The target was uncharacterized protein R132 from Acanthamoeba polyphaga mimivirus.

Target sequence: MDDESRLVAYQKAKYIKENMFGRTFHLHFHILENLANTFEKDDLTYVEIGTFEGGSLSLMMQNKKIKNLIGIDPLCIAGQEENLKKNTVKFNIHGSNVQHIKRYSYDEAIFPILDTLPNGIDILFIDGDHQYQPVINDFNLYYKYVNKGGYIVFDDYQDYRWSPQVMPAVNKIVADIQAGKYSPYKFEVIGCYPNNTGEVVSNIPVHGDMNNEFILKVVDK

Starting minibinder sequence: MDREEMIEDIKYYAEIIKSLSKKFEANEELEEDIKYVLGNVDKLEEMSDEELEDLYAKAYSLFKLLKYGGPEGLKPR

This is the structural model for those sequences.
């Protein structure tokens, strides 16, 4: 992804932050817009674990290629669900199908819903519980629904100070992939954003301003 | 992150922690951390930068745990 297209995506995310109801924190999720634009097809399905008030979900609603959006969040904070619904009305400018699943990501009632998706998941954003095992659990529960050519994105990969367990969890997932744990599924490590080199970054001291996304691509299943 | 942004974020997390902690029965260790965060909200302007950063890390960690961990994440280990 070139610098110009990344800047365009960043400005779109900034627009969401400035005009949404409620709050979003970091704008590095703008990479999700760039990932959507890599697809040639225009009937994408986006699934997000941890929608909060809908910052990244609202960004993705505005992408013409995305026709189906599923947000998974317990919606347990006062005012959260109201703001999420208001943002959905405001930013679903293309009339995409948007479903809000009011459950924790480990709730087994979710998976029959995912089983009914006609075209699987093209982009999965894992942004829920940032503790070590929950990150691994979300990947283990959801990776099989992601299409060949689809992406799996982990939030806060290098957020050492405030989300220090995401990086070790993702590094464990990558090591397990390389060891064949997820066979026959095969993944390409795209890398961490903003450093989009495909490198697995470990042992780097990370302050909150180094906060980024880690990107896997499903290359075979 | 500058000092005033950190203070604003701590206040935000504290309000959510207060609300969520009433909805879930927390273990004793978690209750102590919650009381620590909530008990220091009125003292933020007087804290050193180091104290403020430590409080921020604890408040953010509690916010994510209470929001996304649910009953499973709040159980003692």
């Amino acid at each position: 992804m070139d610098d110009e297209s990344r800047l365009v995506a960043y400005q779109k995310a900034k627009y969401i932050k400035e005009n949404m109801f409620g709050r979003t924190f970091h704008l590095h999720f703008h990479i999700l817009e760039n990932l959507a634009n890599t697809f040639e097809k225009d009937d994408l399905t986006y699934v997000e674990i941890g929608t909060f008030e809908g910052g990244s979900l609202s960004l993705m609603m505005q992408n013409k290629k995305i026709k189906n959006l599923i947000g998974i969040d317990p919606l347990c904070i006062a005012g959260q669900e109201e703001n999420l619904k208001k943002n959905t009305v405001k930013f679903n400018i293309h009339g995409s199908n948007v479903q809000h699943i009011k459950r924790y990501s480990y709730d087994e009632a979710i998976f029959p819903i995912l089983d009914t998706l006609p075209n699987g998941i093209d982009i999965l954003f894992i942004d829920g519980d940032h503790q070590y095992q929950p990150v691994i659990n979300d990947f283990n529960l959801y990776y099989k629904y992601v299409n060949k050519g689809g992406y799996i994105v982990f939030d806060d990969y290098q957020d050492y100070r405030w989300s220090p367990q995401v990086m070790p969890a993702v590094n464990k997932i990558v090591a397990d992939i390389q060891a064949g744990k997820y066979s026959p599924y095969k993944f390409e490590v795209i890398g961490c954003y903003p450093n989009n080199t495909g490198e697995v970054v470990s042992n780097i001291p990370v302050h909150g301003d180094m906060n980024n996304e880690f990107i896997l691509k499903v290359v075979d299943k | 992150m500058d000092r005033e942004e950190m203070i604003e974020d701590i206040k935000y997390y504290a309000e959510i922690i207060k609300s969520l902690s009433k909805k879930f029965e927390a273990n004793e260790e978690l209750e102590e951390d919650i009381k620590y965060v909530l008990g220091n909200v009125d003292k933020l302007e007087e804290m050193s930068d180091e104290e403020l950063e430590d409080l921020y890390a604890k408040a953010y960690s509690l916010f994510k745990l209470l929001k996304y961990g649910g009953p499973e994440g709040l159980k003692p280990r």

All structures and binding outcomes described here were computed, and none was measured.

## Design 1: Leu20→Phe, Tyr68→Thr, Glu72→Ile

Combining Leu20→Phe in the binder's first helix, Tyr68→Thr in its third and Glu72→Ile in a loop gave an equally poor predicted binder. Neither sequence could be placed reliably on the target, leaving no contacts to compare. The starting sequence remained the template for further substitutions.

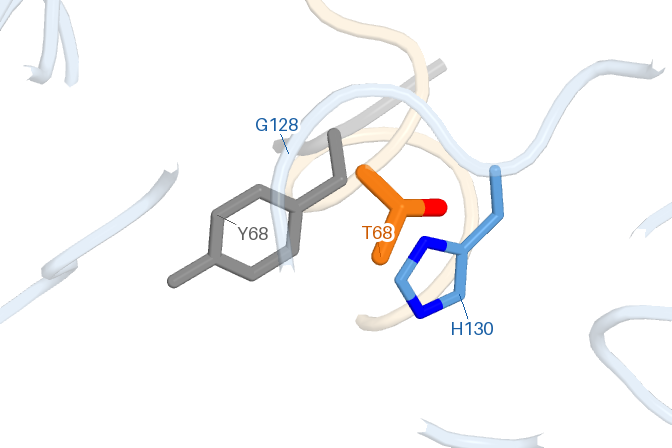
Tyr68→Thr near target Gly128 and His130, with the old binder laid onto the new pose, the old side chain gray, the new one orange and target residues blue. In every panel, a dashed line is a polar contact in that particular model; a bond that most other predictions lack is treated as absent in the text.

## Design 2: Tyr13→Phe

The predicted effect of Tyr13→Phe, in helix 1, was positive. The binder now took up a defined position, with Phe13 against target Phe25. Only a hydroxyl had been removed, which suggests that this hydrophobic spot preferred a ring without a polar tip. This design became the template.

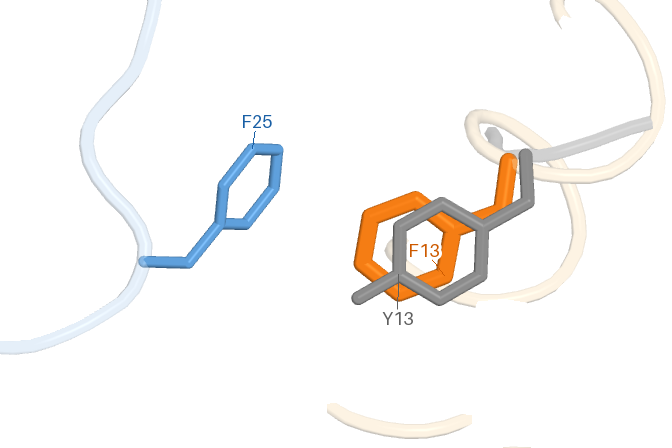
Tyr13→Phe beside target Phe25.

## Design 3: Tyr12→Gln, Leu65→Arg

Tyr12→Gln in helix 1 and Leu65→Arg in helix 3 made a slightly better predicted binder. Gln12 kept the tyrosine's contacts with target Arg23 and Phe25, though not Phe52, while Arg65 lay against target Gln131 as leucine had. Elsewhere, binder Lys67 gained a salt bridge to target Asp73 and a hydrogen bond to Gln80, and binder Asp9 lost its salt bridge to target Arg23. Neither substitution could be credited alone, and both were carried forward.

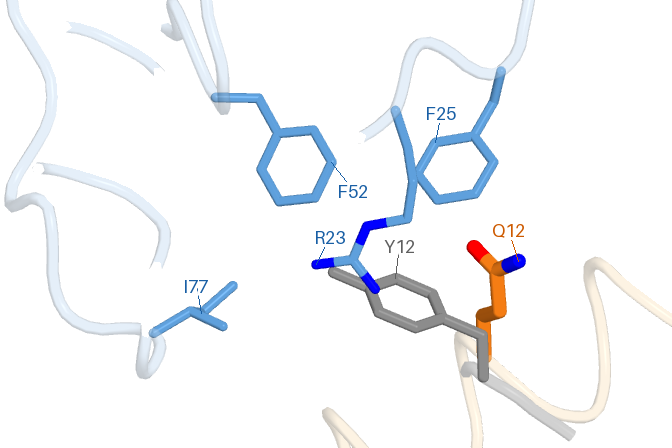
Tyr12→Gln with target Arg23, Phe25, Phe52 and Ile77.

## Design 4: Tyr56→Lys, Ser61→Leu, Gly69→Tyr

With Tyr56→Lys, Ser61→Leu and Gly69→Tyr, all in helix 3, the predicted effect was strongly negative. In the template, Tyr56 hydrogen-bonded to target His26 and rested on Trp162, Ser61 grazed target Gln131 and Trp162, and the Gly69 backbone hydrogen-bonded to target Tyr106. The new design had no reliable placement at all. Losing an aromatic ring or crowding the sites of small residues could each have been responsible. The template was kept.

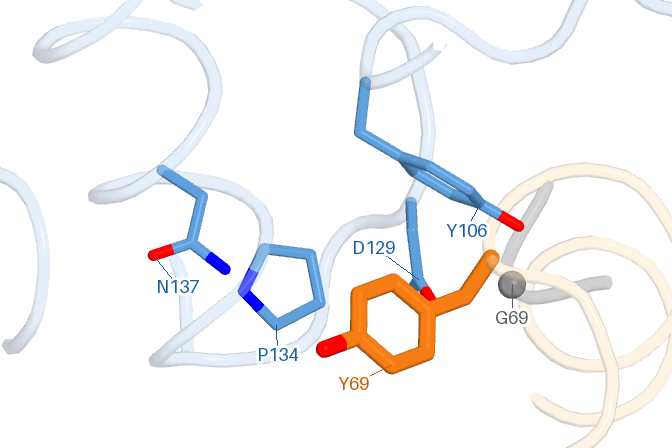
Gly69→Tyr with target Tyr106, Asp129, Pro134 and Asn137.

## Design 5: Gln12→Tyr, Leu20→Ala, Arg65→Lys

Together, Gln12→Tyr, Leu20→Ala and Arg65→Lys had a neutral predicted effect. The binder shifted, and Tyr12 added contact with target Gly22 and a hydrogen bond to target Glu53. Ala20 brushed target Ile77 where leucine had brushed Cys76, and Lys65 let go of target Gln131. Binder Asp9 regained its salt bridge, but those from binder Glu5 and Glu53 to target Lys17 and Arg161, respectively, were lost. Gains and losses may have cancelled, and the template stood.

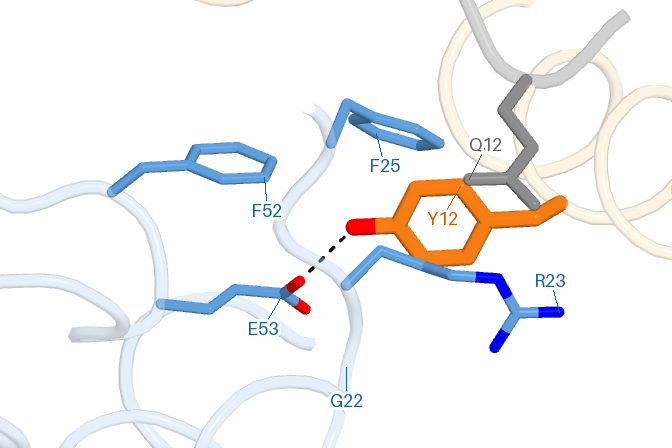
Gln12→Tyr with target Gly22, Arg23, Phe25, Phe52 and Glu53.

## Design 6: Glu72→Arg, Pro76→Glu

The loop substitutions Glu72→Arg and Pro76→Glu left predicted binding about the same. Arg72 leaned on target Tyr106 just as glutamate had, so this contact seemed indifferent to charge. Position 76 made no lasting contact in either form. The template did not change.

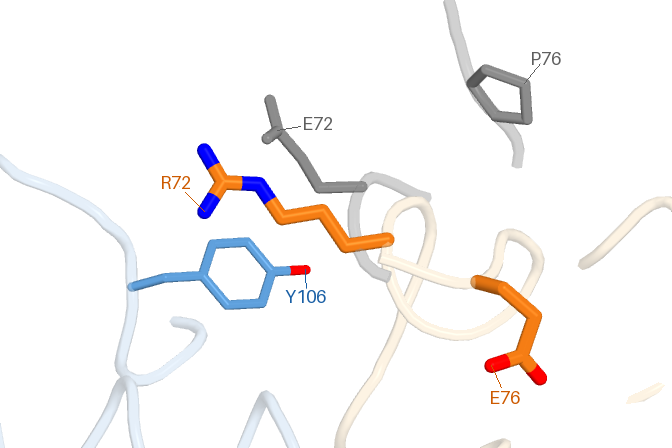
Glu72→Arg and Pro76→Glu with target Tyr106.

## Design 7: Ser19→Gln

Ser19→Gln, in helix 1, produced a better predicted binder. Serine had made no stable contact, whereas glutamine packed against target Ile77 and Ala78 and hydrogen-bonded to the Ala78 backbone. The extra length probably let it reach this target loop, offering methylene groups to the nonpolar side chains and an amide to the main chain. Gln19 joined the template.

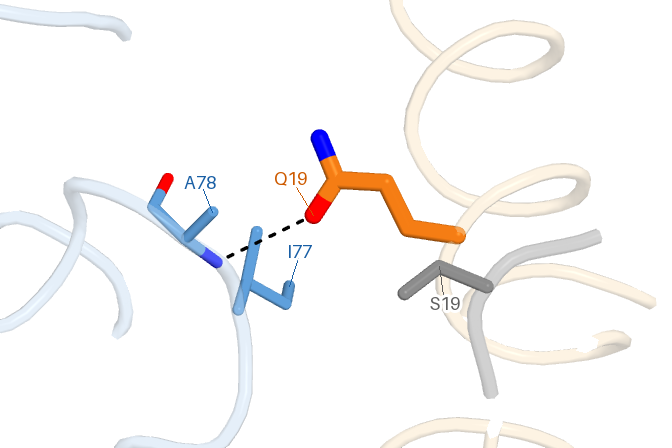
Ser19→Gln beside target Ile77 and Ala78.

## Design 8: Phe13→Tyr, Gln19→Ser, Glu53→Asp

The reversions Phe13→Tyr and Gln19→Ser, with Glu53→Asp in helix 3, had a negative predicted effect. Tyr13 still met target Phe25, but Ser19 lost hold of target Ile77 and Ala78. Asp53 preserved the salt bridge to target Arg161 and added a hydrogen bond to Trp162. Designs 2 and 7 made the reversions the likelier cause, although Asp53 was never tested alone. None was retained.

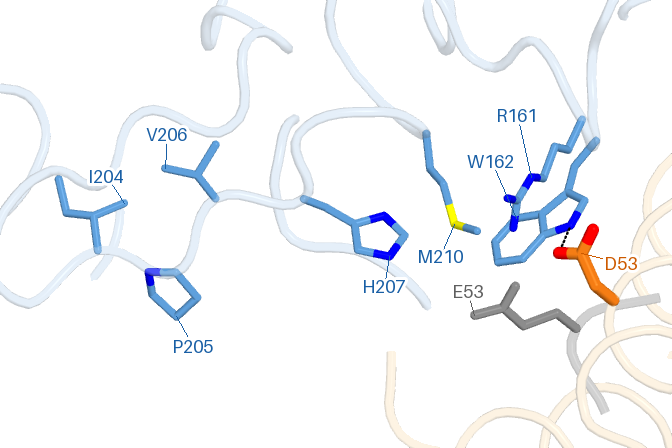
Binder Glu53→Asp with nearby target residues, including Arg161 and Trp162.

## Design 9: Phe13→Lys

Phe13→Lys yielded a poorer predicted binder. Lysine gave up the contact with target Phe25, and along the same helix Gln12 and Ile16 lost their packing against target Arg23. New contacts from binder Met1 apparently did not compensate. A flexible, charged side chain was plausibly a poor partner for the target's aromatic ring, and the template kept Phe13.

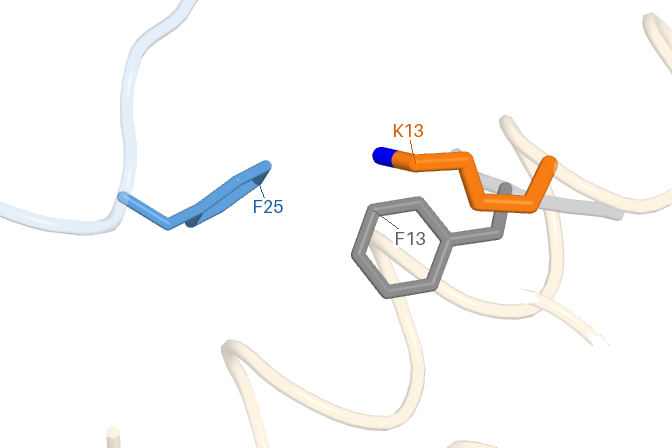
Phe13→Lys beside target Phe25.

## Design 10: Leu55→Ile

For Leu55→Ile, in helix 3, the predicted effect was slightly positive. Neither residue made steady contact with the target. However, binder Tyr68 gained a hydrogen bond to the backbone of target Phe52, while binder Ile16 lost contact with target Arg23. Any benefit was presumably indirect, perhaps through altered packing within the binder. Ile55 was carried forward.

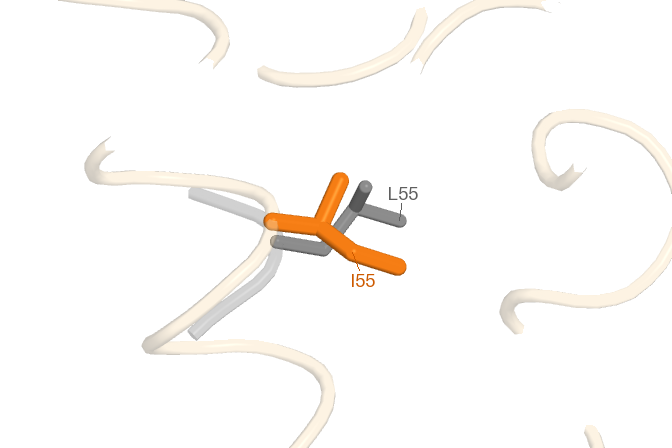
Leu55→Ile, with no target residue close enough to be drawn.

## Design 11: Phe13→Val

The design carrying Phe13→Val was a far poorer predicted binder. Valine still touched target Phe25, but binder Gln12 lost its hydrogen bond to target Arg23, and binder Tyr60 came away from target His130 and Trp162. Although other contacts formed, the smaller, branched side chain may have changed how both helices sat. The contacts did not clearly explain why valine cost more than lysine had. Phe13 stayed.

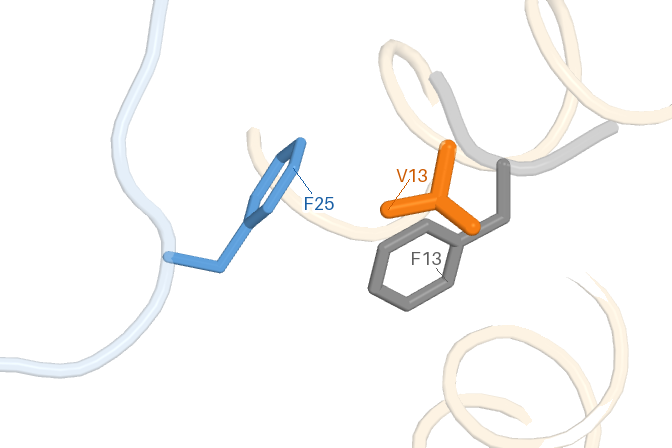
Phe13→Val beside target Phe25.

## Design 12: Glu72→Arg

On its own, Glu72→Arg made no appreciable difference to predicted binding. Contact with target Tyr106 again survived the charge reversal. The binder's N-terminal region gained contacts with target Asn203 and Pro205, while binder Tyr68 lost its hydrogen bond to target Phe52. The template was left as it was.

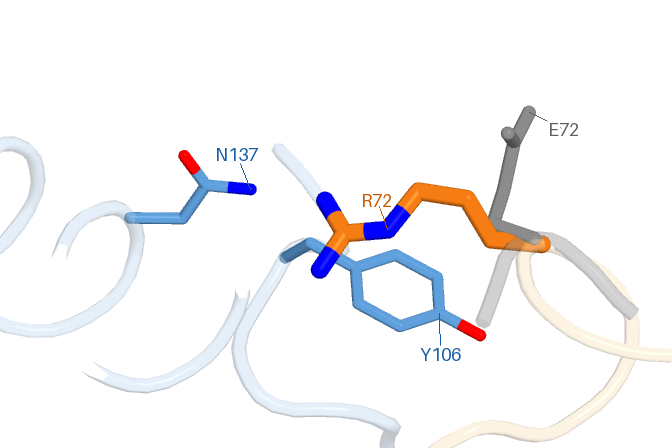
Glu72→Arg with target Tyr106 and Asn137.

## Design 13: Lys67→Ala, Glu72→Arg, Pro76→Glu

When Lys67→Ala in helix 3 accompanied Glu72→Arg and Pro76→Glu, the predicted effect was positive. Lys67 had packed against target Phe52 and Ile77, with a salt bridge to Asp73 and a hydrogen bond to Gln80. Alanine only skimmed target Pro74, Ile77 and Tyr104, while binder Leu20 now settled against target Cys76. Arg72 stayed on target Tyr106, and Glu76 found no steady partner.

The loop pair had been neutral on an earlier template, making Ala67 the likeliest source of the gain. Burying a lysine strips water from its charge and restricts its motion, which may have cost more than its contacts repaid. All three substitutions entered the template.

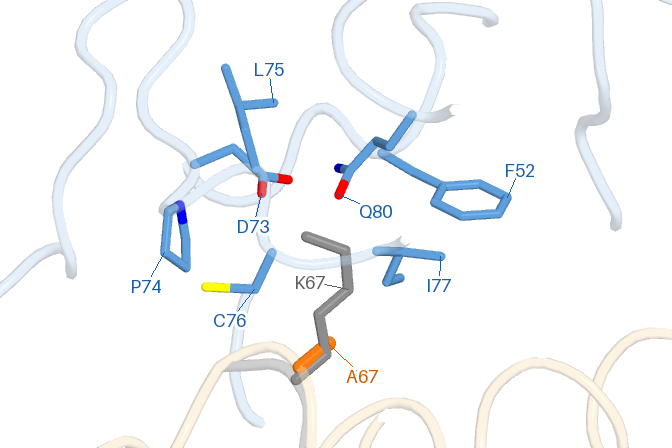
Lys67→Ala with nearby target residues, including Phe52, Asp73, Pro74, Ile77 and Gln80.

## Design 14: Glu32→Lys, Tyr36→Lys

Glu32→Lys and Tyr36→Lys, in helix 2, gave neither a better nor a poorer predicted binder. These positions did not engage the target before or after, which probably explained why the added positive charge mattered little. Neither was kept.

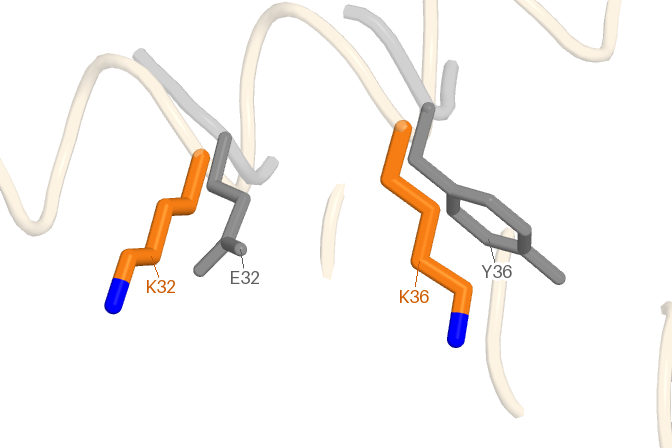
Glu32→Lys and Tyr36→Lys, with no target residue near enough to be shown.

## Design 15: Arg65→Ile

The predicted effect of Arg65→Ile was negligible. Isoleucine lay against target Gln131, as arginine and leucine had, suggesting that this contact needed no charge. Binder Met1 picked up contacts with target Val206 and His207 without evident benefit. The template retained Arg65.

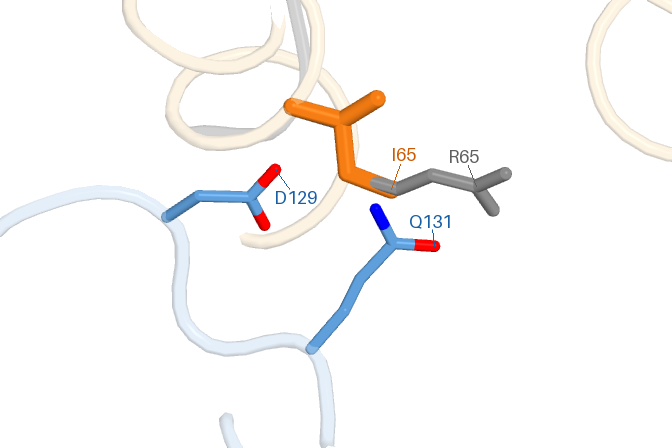
Arg65→Ile with target Asp129 and Gln131.

## Design 16: Glu29→Lys

After Glu29→Lys in helix 2, predicted binding was essentially unchanged. Neither side chain held a contact with the target. Elsewhere, binder Asp9 paired with target Arg23, while binder Tyr60 and Arg65 parted from target Trp162 and Gln131, respectively. Such exchanges could evidently occur with little consequence, and Glu29 remained.

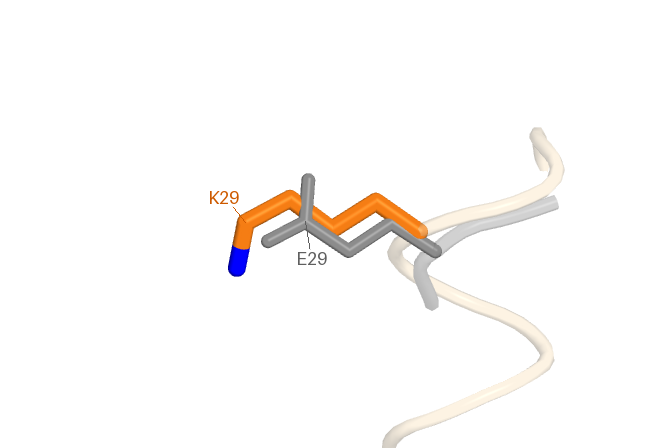
Glu29→Lys, with no target residue within drawing distance.

## Design 17: Leu30→Ile, Asp33→Asn

Pairing Leu30→Ile with Asp33→Asn in helix 2 gave a poorer predicted binder. Neither position contacted the target steadily in either design. New polar contacts even appeared elsewhere, including a salt bridge from binder Arg65 to target Asp129, so the contacts did not explain the result. Both substitutions were dropped.

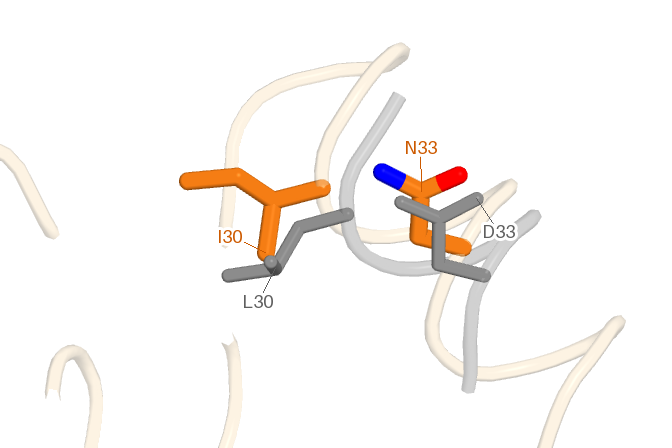
Leu30→Ile and Asp33→Asn, with no target residue close enough to appear.

## What the predictions favored

Design 13 was the best overall, a far better predicted binder than the start, with a confidently modelled interface. It carried Tyr12→Gln, Tyr13→Phe, Ser19→Gln, Leu55→Ile, Leu65→Arg, Lys67→Ala, Glu72→Arg and Pro76→Glu.

Final sequence: MDREEMIEDIKQFAEIIKQLSKKFEANEELEEDIKYVLGNVDKLEEMSDEELEDIYAKAYSLFKRLAYGGPRGLKER

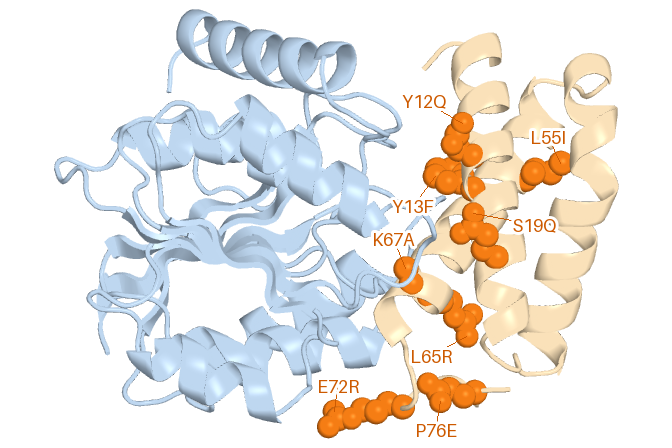
The whole final complex, with the target pale blue, the binder pale orange and side chains that differ from the start as orange spheres.

Binder helices 1 and 3 carried most of the interface. On helix 1, the predictions favored phenylalanine at position 13 against target Phe25, and a long, hydrogen-bonding glutamine at 19 to reach target Ile77 and Ala78. Nonpolar Ile16 and Leu20 together covered target Phe52, Cys76 and Ile77, while Gln12 hydrogen-bonded to target Arg23.

Helix 3 supplied aromatic rings and complementary charges, although these were not tested singly. Tyr56 and Tyr60 met target His26 and Trp162, Phe63 lay on target Phe25 and Phe52, and Tyr68 hydrogen-bonded to target Asp73 and the Phe52 backbone. Binder Glu53 and Lys64 formed salt bridges with target Arg161 and Asp127, respectively. The predictions appeared to favor a small residue at 67 and slightly preferred isoleucine at 55, whereas positions 65, 72 and 76 tolerated varied chemistry.

The predictions argued against tyrosine, lysine and especially valine at 13, and against replacing Tyr56 while enlarging positions 61 and 69. Helix 2 accepted lysine at 29, 32 and 36, but Ile30 with Asn33 was disfavored even without direct contact with the target.